# Substitutions in a nanobody against a DUF1830 protein

The target is a DUF1830 domain-containing protein from Pleurocapsales, possibly one domain of it.

Target sequence: MPLNEQVVIDQTVNNMLCYYVNSTSKTQLIQVTDDLKVYWKKIVFPQQRILFEAVPEFKLEIQNNQPENIRVTKTILCQKLKVN

Starting nanobody: QVQLVESGGGSVQAGGSLRLSCAASGNISSLFAMGWFRQGPGKEREGVASIDLEIGIPYYTDSVKGRFTISQDNAKNTIYLQMNSLKPEDTAMYFCAGLTLIGPFFLRPASYDYWGRGTQVTVSS

Modelled complex:
Amino acid sequence: MPLNEQVVIDQTVNNMLCYYVNSTSKTQLIQVTDDLKVYWKKIVFPQQRILFEAVPEFKLEIQNNQPENIRVTKTILCQKLKVN
Amino acid sequence: QVQLVESGGGSVQAGGSLRLSCAASGNISSLFAMGWFRQGPGKEREGVASIDLEIGIPYYTDSVKGRFTISQDNAKNTIYLQMNSLKPEDTAMYFCAGLTLIGPFFLRPASYDYWGRGTQVTVSS
Repeated sequence: MPLNEQVVIDQTVNNMLCYYVNSTSKTQLIQVTDDLKVYWKKIVFPQQRILFEAVPEFKLEIQNNQPENIRVTKTILCQKLKVN
Repeated sequence: QVQLVESGGGSVQAGGSLRLSCAASGNISSLFAMGWFRQGPGKEREGVASIDLEIGIPYYTDSVKGRFTISQDNAKNTIYLQMNSLKPEDTAMYFCAGLTLIGPFFLRPASYDYWGRGTQVTVSS
């Protein structure tokens, strides 16, 4: 099943600006999800910093870098990544 | 600065096909996604299809699913919109747009930073 080829978000959703840094020495594949669907994915290199838009209920999930056995290794609530 | 130039618009009878192209130039490494938006007479601009430029995940509004296909070439400087089974309600000015802010709002016009001048698509019954 293809991942989220059709994601349309309600334009009235209260969004926030978030910040994430890959502080590890390994390249990460991250995705943002609400437990029902994956909204987007991004490759984040070691020490790369990204700014991104999210809603408080979204979760940032870090996947392992093993294409034959992909699994989520860490989950962070996007509200905790909100830029102050 | 990013410049976007659309091409491929025109007139076609209902049931026909058109292929739109959008060439991007300038600081294209700043783009997270590109997309197609349309504005019909007396209507607000709406998202049609978009694609994330790194991984290639496509996003479509419901009314075009199964009929339209967004794609990018290997150079990733050009996106295409293959429009099949066209209907009169697809008549609109079609705009190419570029998105810099990473996020889930792939079909929201207000999220997009760069815009082309548009290309007219007219579908006669």

The site lies mainly on the target's strands, around Y39 to I43 and I50 to E53, with nearby helix and loop residues such as Q11, N15 and F58. The nanobody meets it through its CDR2 and CDR3 loops. Numbering is sequential along each chain, not an antibody scheme.

All structures and outcomes here are computed, and none has been checked by experiment. Each variant changes one nanobody residue and is compared with the reference, the best design so far, initially the starting nanobody.

## P104K

Q: What does lysine do in place of CDR3's P104?

A: The predicted effect is strongly negative. Proline lies against target I9, Y39, W40, E53 and F58, a largely hydrophobic patch. With lysine, the model cannot place the nanobody reliably, leaving it unclear whether length, charge or flexibility is responsible.

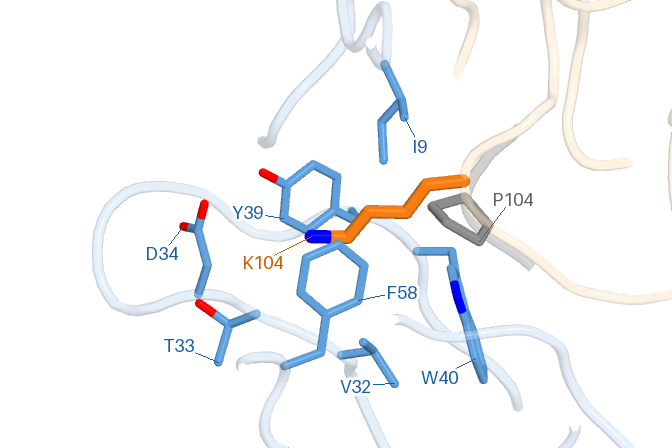
P104K overlaid on the earlier pose near target Y39, W40 and F58, with the old side chain gray, the new one orange and target residues blue. Dashes in these pictures mark polar contacts in a single prediction; the text follows the consensus of the predictions, so the two can differ.

## R108Y

Q: How does tyrosine compare with CDR3's R108?

A: The variant is far less likely to bind, by the model. Arginine touches target Q11 and forms a salt bridge with target E53. Tyrosine yields no dependable pose, plausibly because this design loses its positive partner for E53.

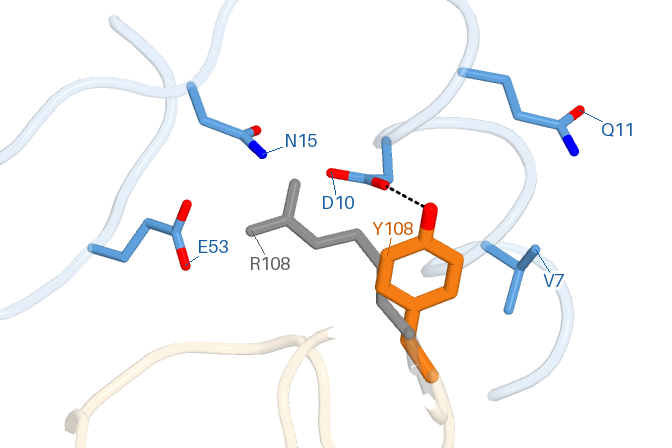
R108Y with target Q11 and E53.

## I102H

Q: What happens when CDR3's I102 becomes histidine?

A: The modelled interface deteriorates sharply. Isoleucine nestles among target W40, K42, I50 and F52, while its backbone hydrogen-bonds to that of target E53. The variant's placement is uncertain; a polar ring probably suits this greasy spot poorly.

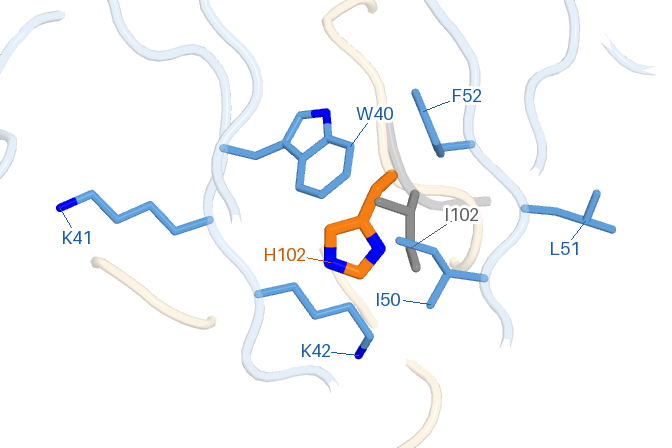
I102H with target W40, K42, I50 and F52.

## I55F

Q: What follows from phenylalanine at CDR2's I55?

A: The nanobody is predicted to bind more tightly. Isoleucine reaches only target K41, whereas phenylalanine also meets target L29, K42 and I43. The broad ring likely covers more nonpolar surface, including the lysines' hydrocarbon stems. This variant becomes the reference.

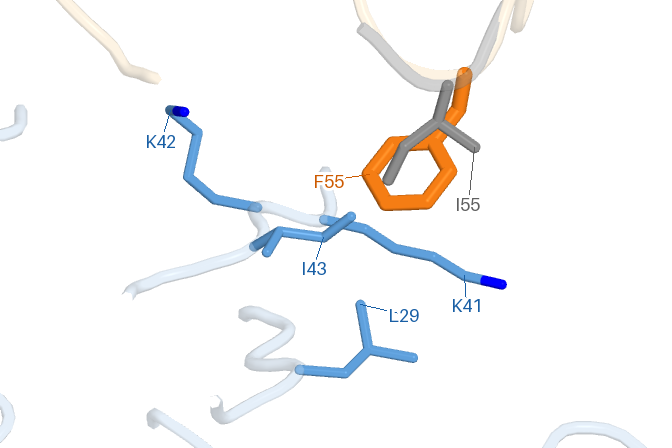
I55F with target L29, K41, K42 and I43.

## S111R

Q: What does arginine do in place of CDR3's S111?

A: The predicted effect is positive. Serine only grazes target E53, but arginine forms a salt bridge with it. That seems to outweigh the contacts lost by binder I102 with target I50, and by binder P104 with target W40 and E53. The reference is now I55F+S111R.

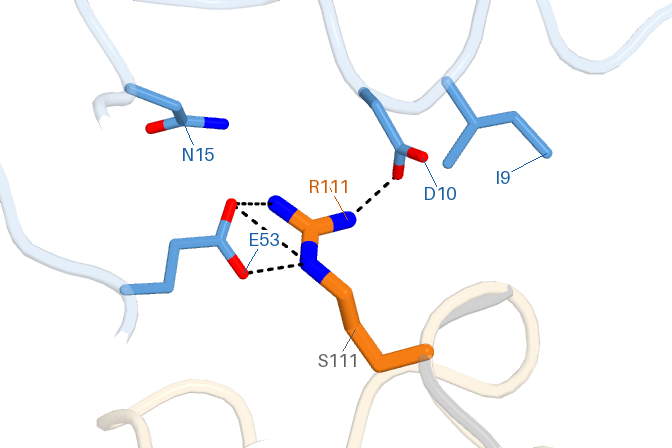
S111R with target N15 and E53, the old binder overlaid on the new pose.

## R111H

Q: How does histidine compare with arginine at 111?

A: The model rates it less likely to bind. The salt bridge to target E53 becomes a hydrogen bond. Binder I102 and R108 regain contact with target I50 and Q11, respectively, but this apparently cannot replace a full charge pair, which mostly neutral histidine rarely supplies.

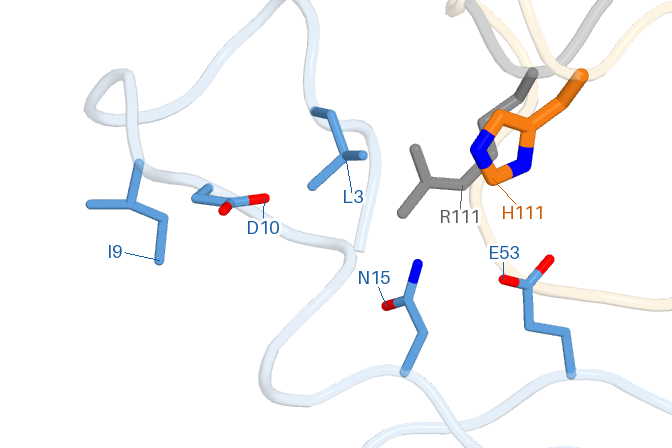
R111H with target N15 and E53.

## P104M

Q: What happens with methionine at 104?

A: The modelled interface deteriorates. In this reference, proline touches target Y39 and F58; methionine keeps both and adds target V55. The contacts do not explain the decline.

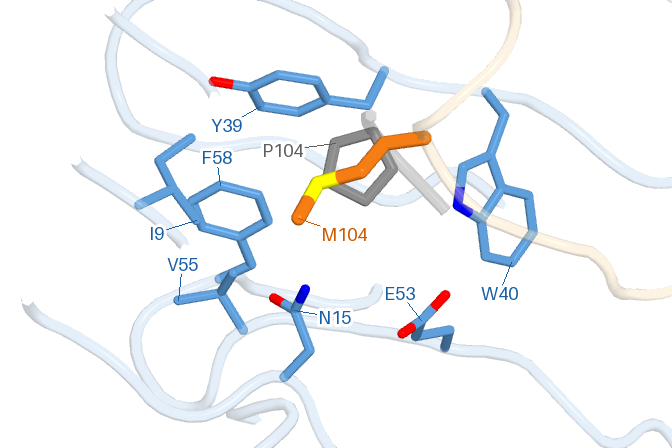
P104M with target Y39, V55 and F58.

## R108Y on I55F+S111R

Q: What does R108Y do in this background?

A: The predicted effect is essentially neutral, and the reference stays. Here R108 has no lasting hold on the target, and tyrosine rests against target D10. Binder R111 now pairs with target E53, which probably explains why a once damaging substitution is tolerated.

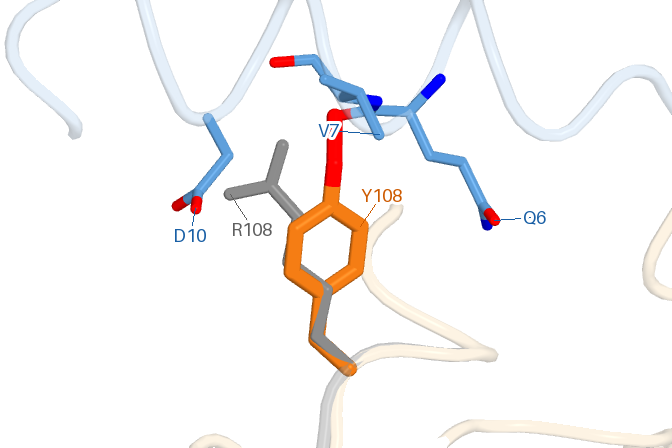
R108Y with target Q6, V7 and D10, the old binder overlaid on the new pose.

## I102L

Q: What changes when I102 becomes its isomer, leucine?

A: The variant is predicted to bind more weakly. Leucine keeps target W40, K42 and the backbone bond to E53, but loses target F52. Binder F32 shifts from target W40 to K42, and binder L101 from target E53 to L17 and L51. Shape appears to matter here as well as hydrophobicity.

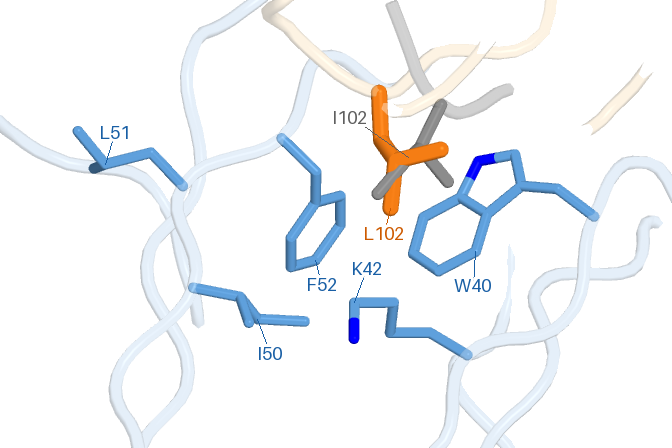
I102L with target W40, K42 and F52.

## A110W

Q: How does tryptophan fare at CDR3's A110?

A: The predicted effect is strongly negative. Alanine makes no consistent contact, and tryptophan merely brushes target D10, N15 and E53. Binder F105 loses target E53, although binder L101, I102 and P104 gain hydrophobic contacts. The bulky ring may disturb the loop beside a polar surface that offers it little.

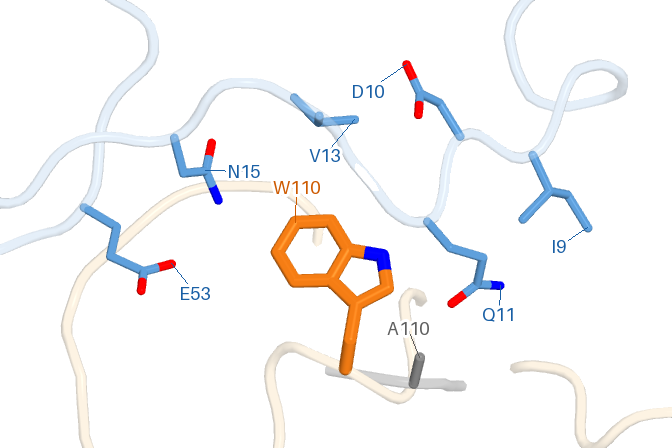
A110W with target D10, N15 and E53.

## G103H

Q: What does histidine do in place of CDR3's G103?

A: The modelled interface deteriorates badly. Glycine skims target W40 and E53, while histidine presses against E53. Binder F32 and L101 gain contact with target K42 and L51, respectively, but binder F105 loses E53. The loop may need glycine's small size or backbone freedom.

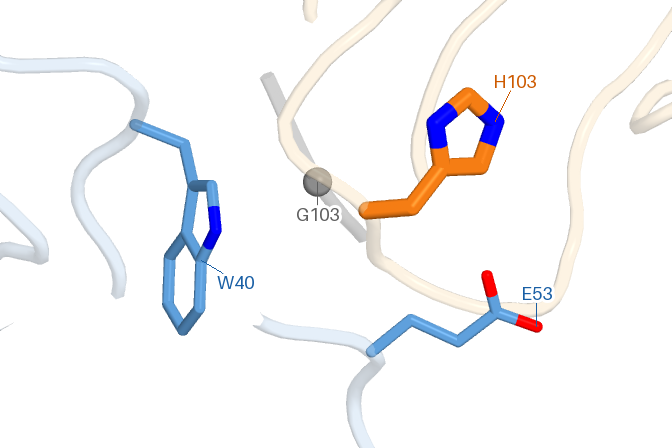
G103H with target W40 and E53.

## E54N

Q: What happens when CDR2's E54 becomes asparagine?

A: Binding is predicted to be weaker. Glutamate forms a salt bridge with target K42 and lies against target I43. Shorter, uncharged asparagine maintains neither contact, suggesting that polarity alone is insufficient.

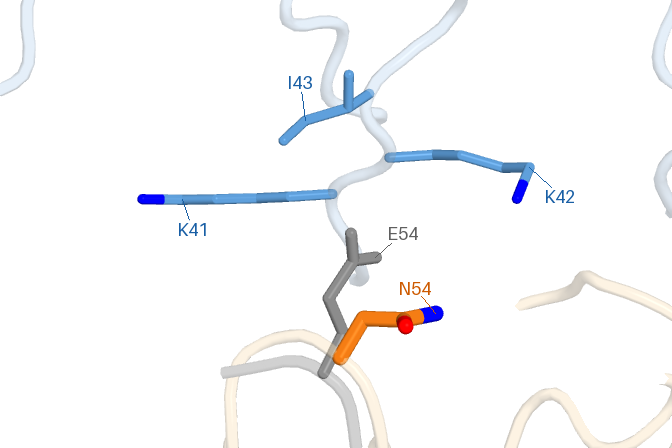
E54N with target K42 and I43.

## E54M

Q: And with methionine at 54?

A: By the model, the nanobody is much less likely to bind. Methionine has roughly glutamate's reach, yet holds neither target K42 nor I43. Length without negative charge appears insufficient too.

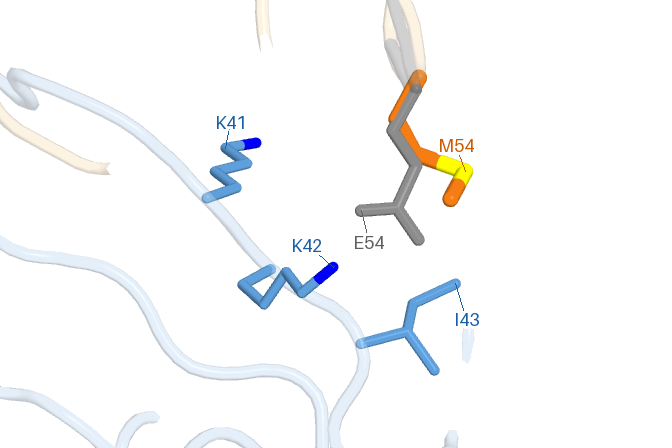
E54M with target K42 and I43.

## G103F

Q: How does phenylalanine compare with glycine at 103?

A: The variant is predicted to bind far more weakly. Like histidine, phenylalanine sits against target E53, and binder F105 loses that residue. New contacts elsewhere, including binder F105 with target F58, do not compensate. Polar and nonpolar rings fare similarly, pointing to crowding or backbone strain.

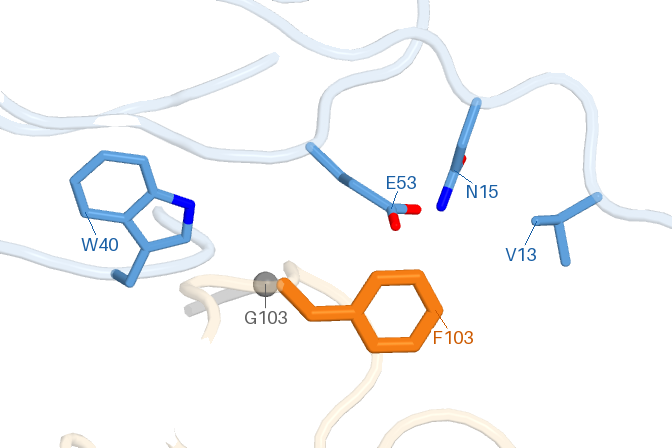
G103F with target W40 and E53.

## F105H

Q: What does histidine do in place of CDR3's F105?

A: The predicted effect is negative. Phenylalanine lies against target N15 and E53, whereas histidine finds no stable partner, though binder L101 gains target F52. The larger, less polar ring probably covers this surface better.

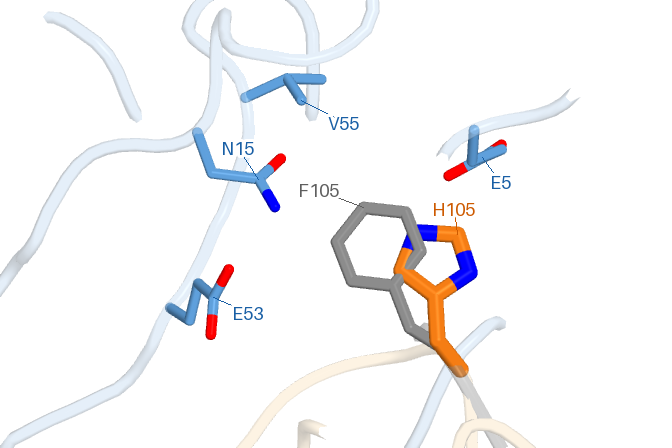
F105H with target N15 and E53.

## P104H

Q: What happens with histidine at 104?

A: The modelled interface is about as good as before, so proline stays. Histidine keeps target Y39 and F58 and adds target E53 and A54. Touching more residues does not by itself bring a gain.

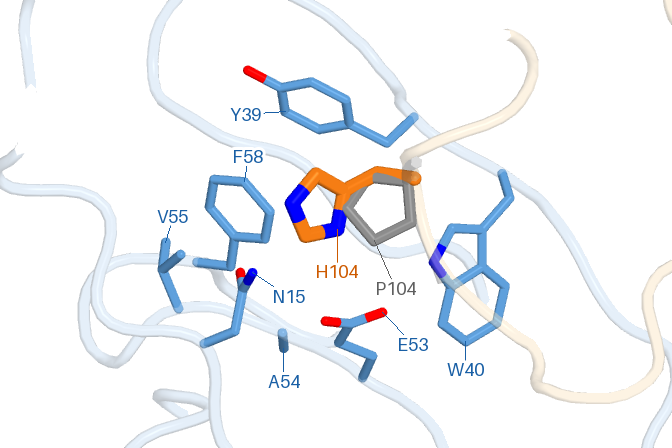
P104H with target Y39, E53, A54 and F58.

## P104R

Q: How does arginine fare at 104?

A: The variant is more likely to bind, by the model, and becomes the reference. Arginine touches target Y39 and F58, as proline does. Binder L101, I102 and R111 gain contact with target F52, I50 and E53, respectively, while binder Y59 loses its hydrogen bond to the target's Y39 backbone.

Arginine's flat, charged tip may suit the aromatic rings, or CDR3 may simply sit better. Lysine's poor result comes from the starting background, so the two are not directly comparable.

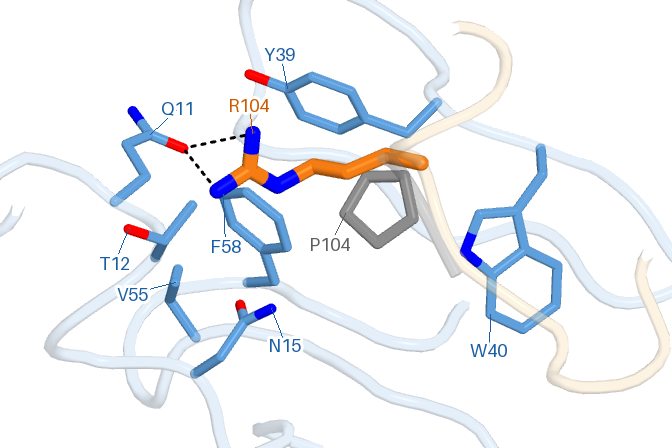
P104R with target Y39 and F58.

## E54R

Q: What follows from reversing the charge at 54?

A: The predicted effect is severely negative. In this reference, glutamate pairs with target K42, touches target I43 and hydrogen-bonds to its backbone. With arginine, the model finds no trustworthy arrangement. Repulsion from K42 is a likely reason, consistent with the neutral replacements also faring worse than glutamate.

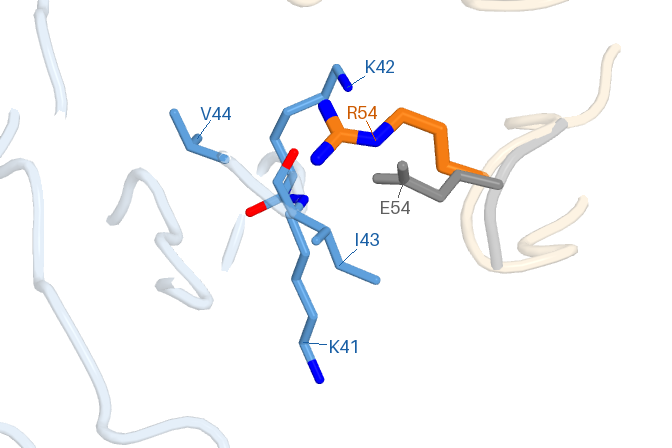
E54R overlaid on the earlier pose, with target K41, K42 and I43.

## The final design

The best design overall is I55F+S111R+P104R. It is predicted to bind much more tightly than the starting nanobody, with a confidently modelled interface.

Final sequence: QVQLVESGGGSVQAGGSLRLSCAASGNISSLFAMGWFRQGPGKEREGVASIDLEFGIPYYTDSVKGRFTISQDNAKNTIYLQMNSLKPEDTAMYFCAGLTLIGRFFLRPARYDYWGRGTQVTVSS

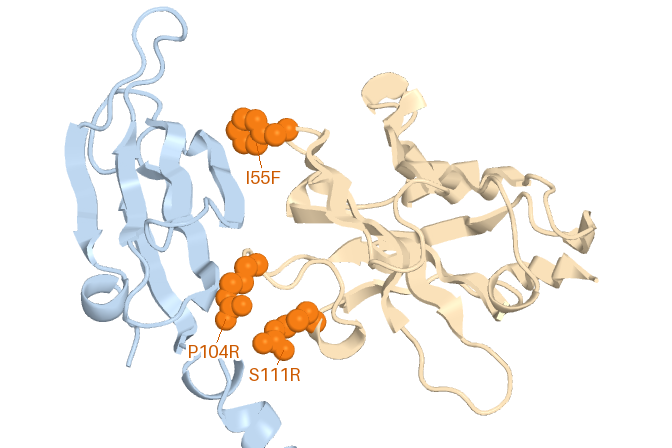
The whole final complex, with the target pale blue, the binder pale orange and the side chains that differ from the start as orange spheres.

## What this target wants from a binder

The predictions favor a charge pair on each side of a hydrophobic center. Binder E54 supplies the acid for target K42, and binder R111 the base for target E53. With R111 present, R108 can give way to tyrosine.

At the center, the model prefers isoleucine at binder 102, fitted among target W40, K42, I50 and F52 and bonded to E53 through the backbone. Phenylalanine is favored at binder 55, across target L29 and K41 to I43, and at binder 105, beside target E53. At binder 104, against target Y39 and F58, arginine does best of those tried in the I55F+S111R background. Binder F32 and F106 also touch target W40, and binder L101 meets target F52 and E53, but none of these is varied.

The predictions argue against removing or reversing the charge at binder 54, leaving target E53 without an arginine partner, and swapping I102 even for leucine. They also disfavor rings at 103, tryptophan at 110, histidine at 105, and methionine or, at least in the starting design, lysine at 104.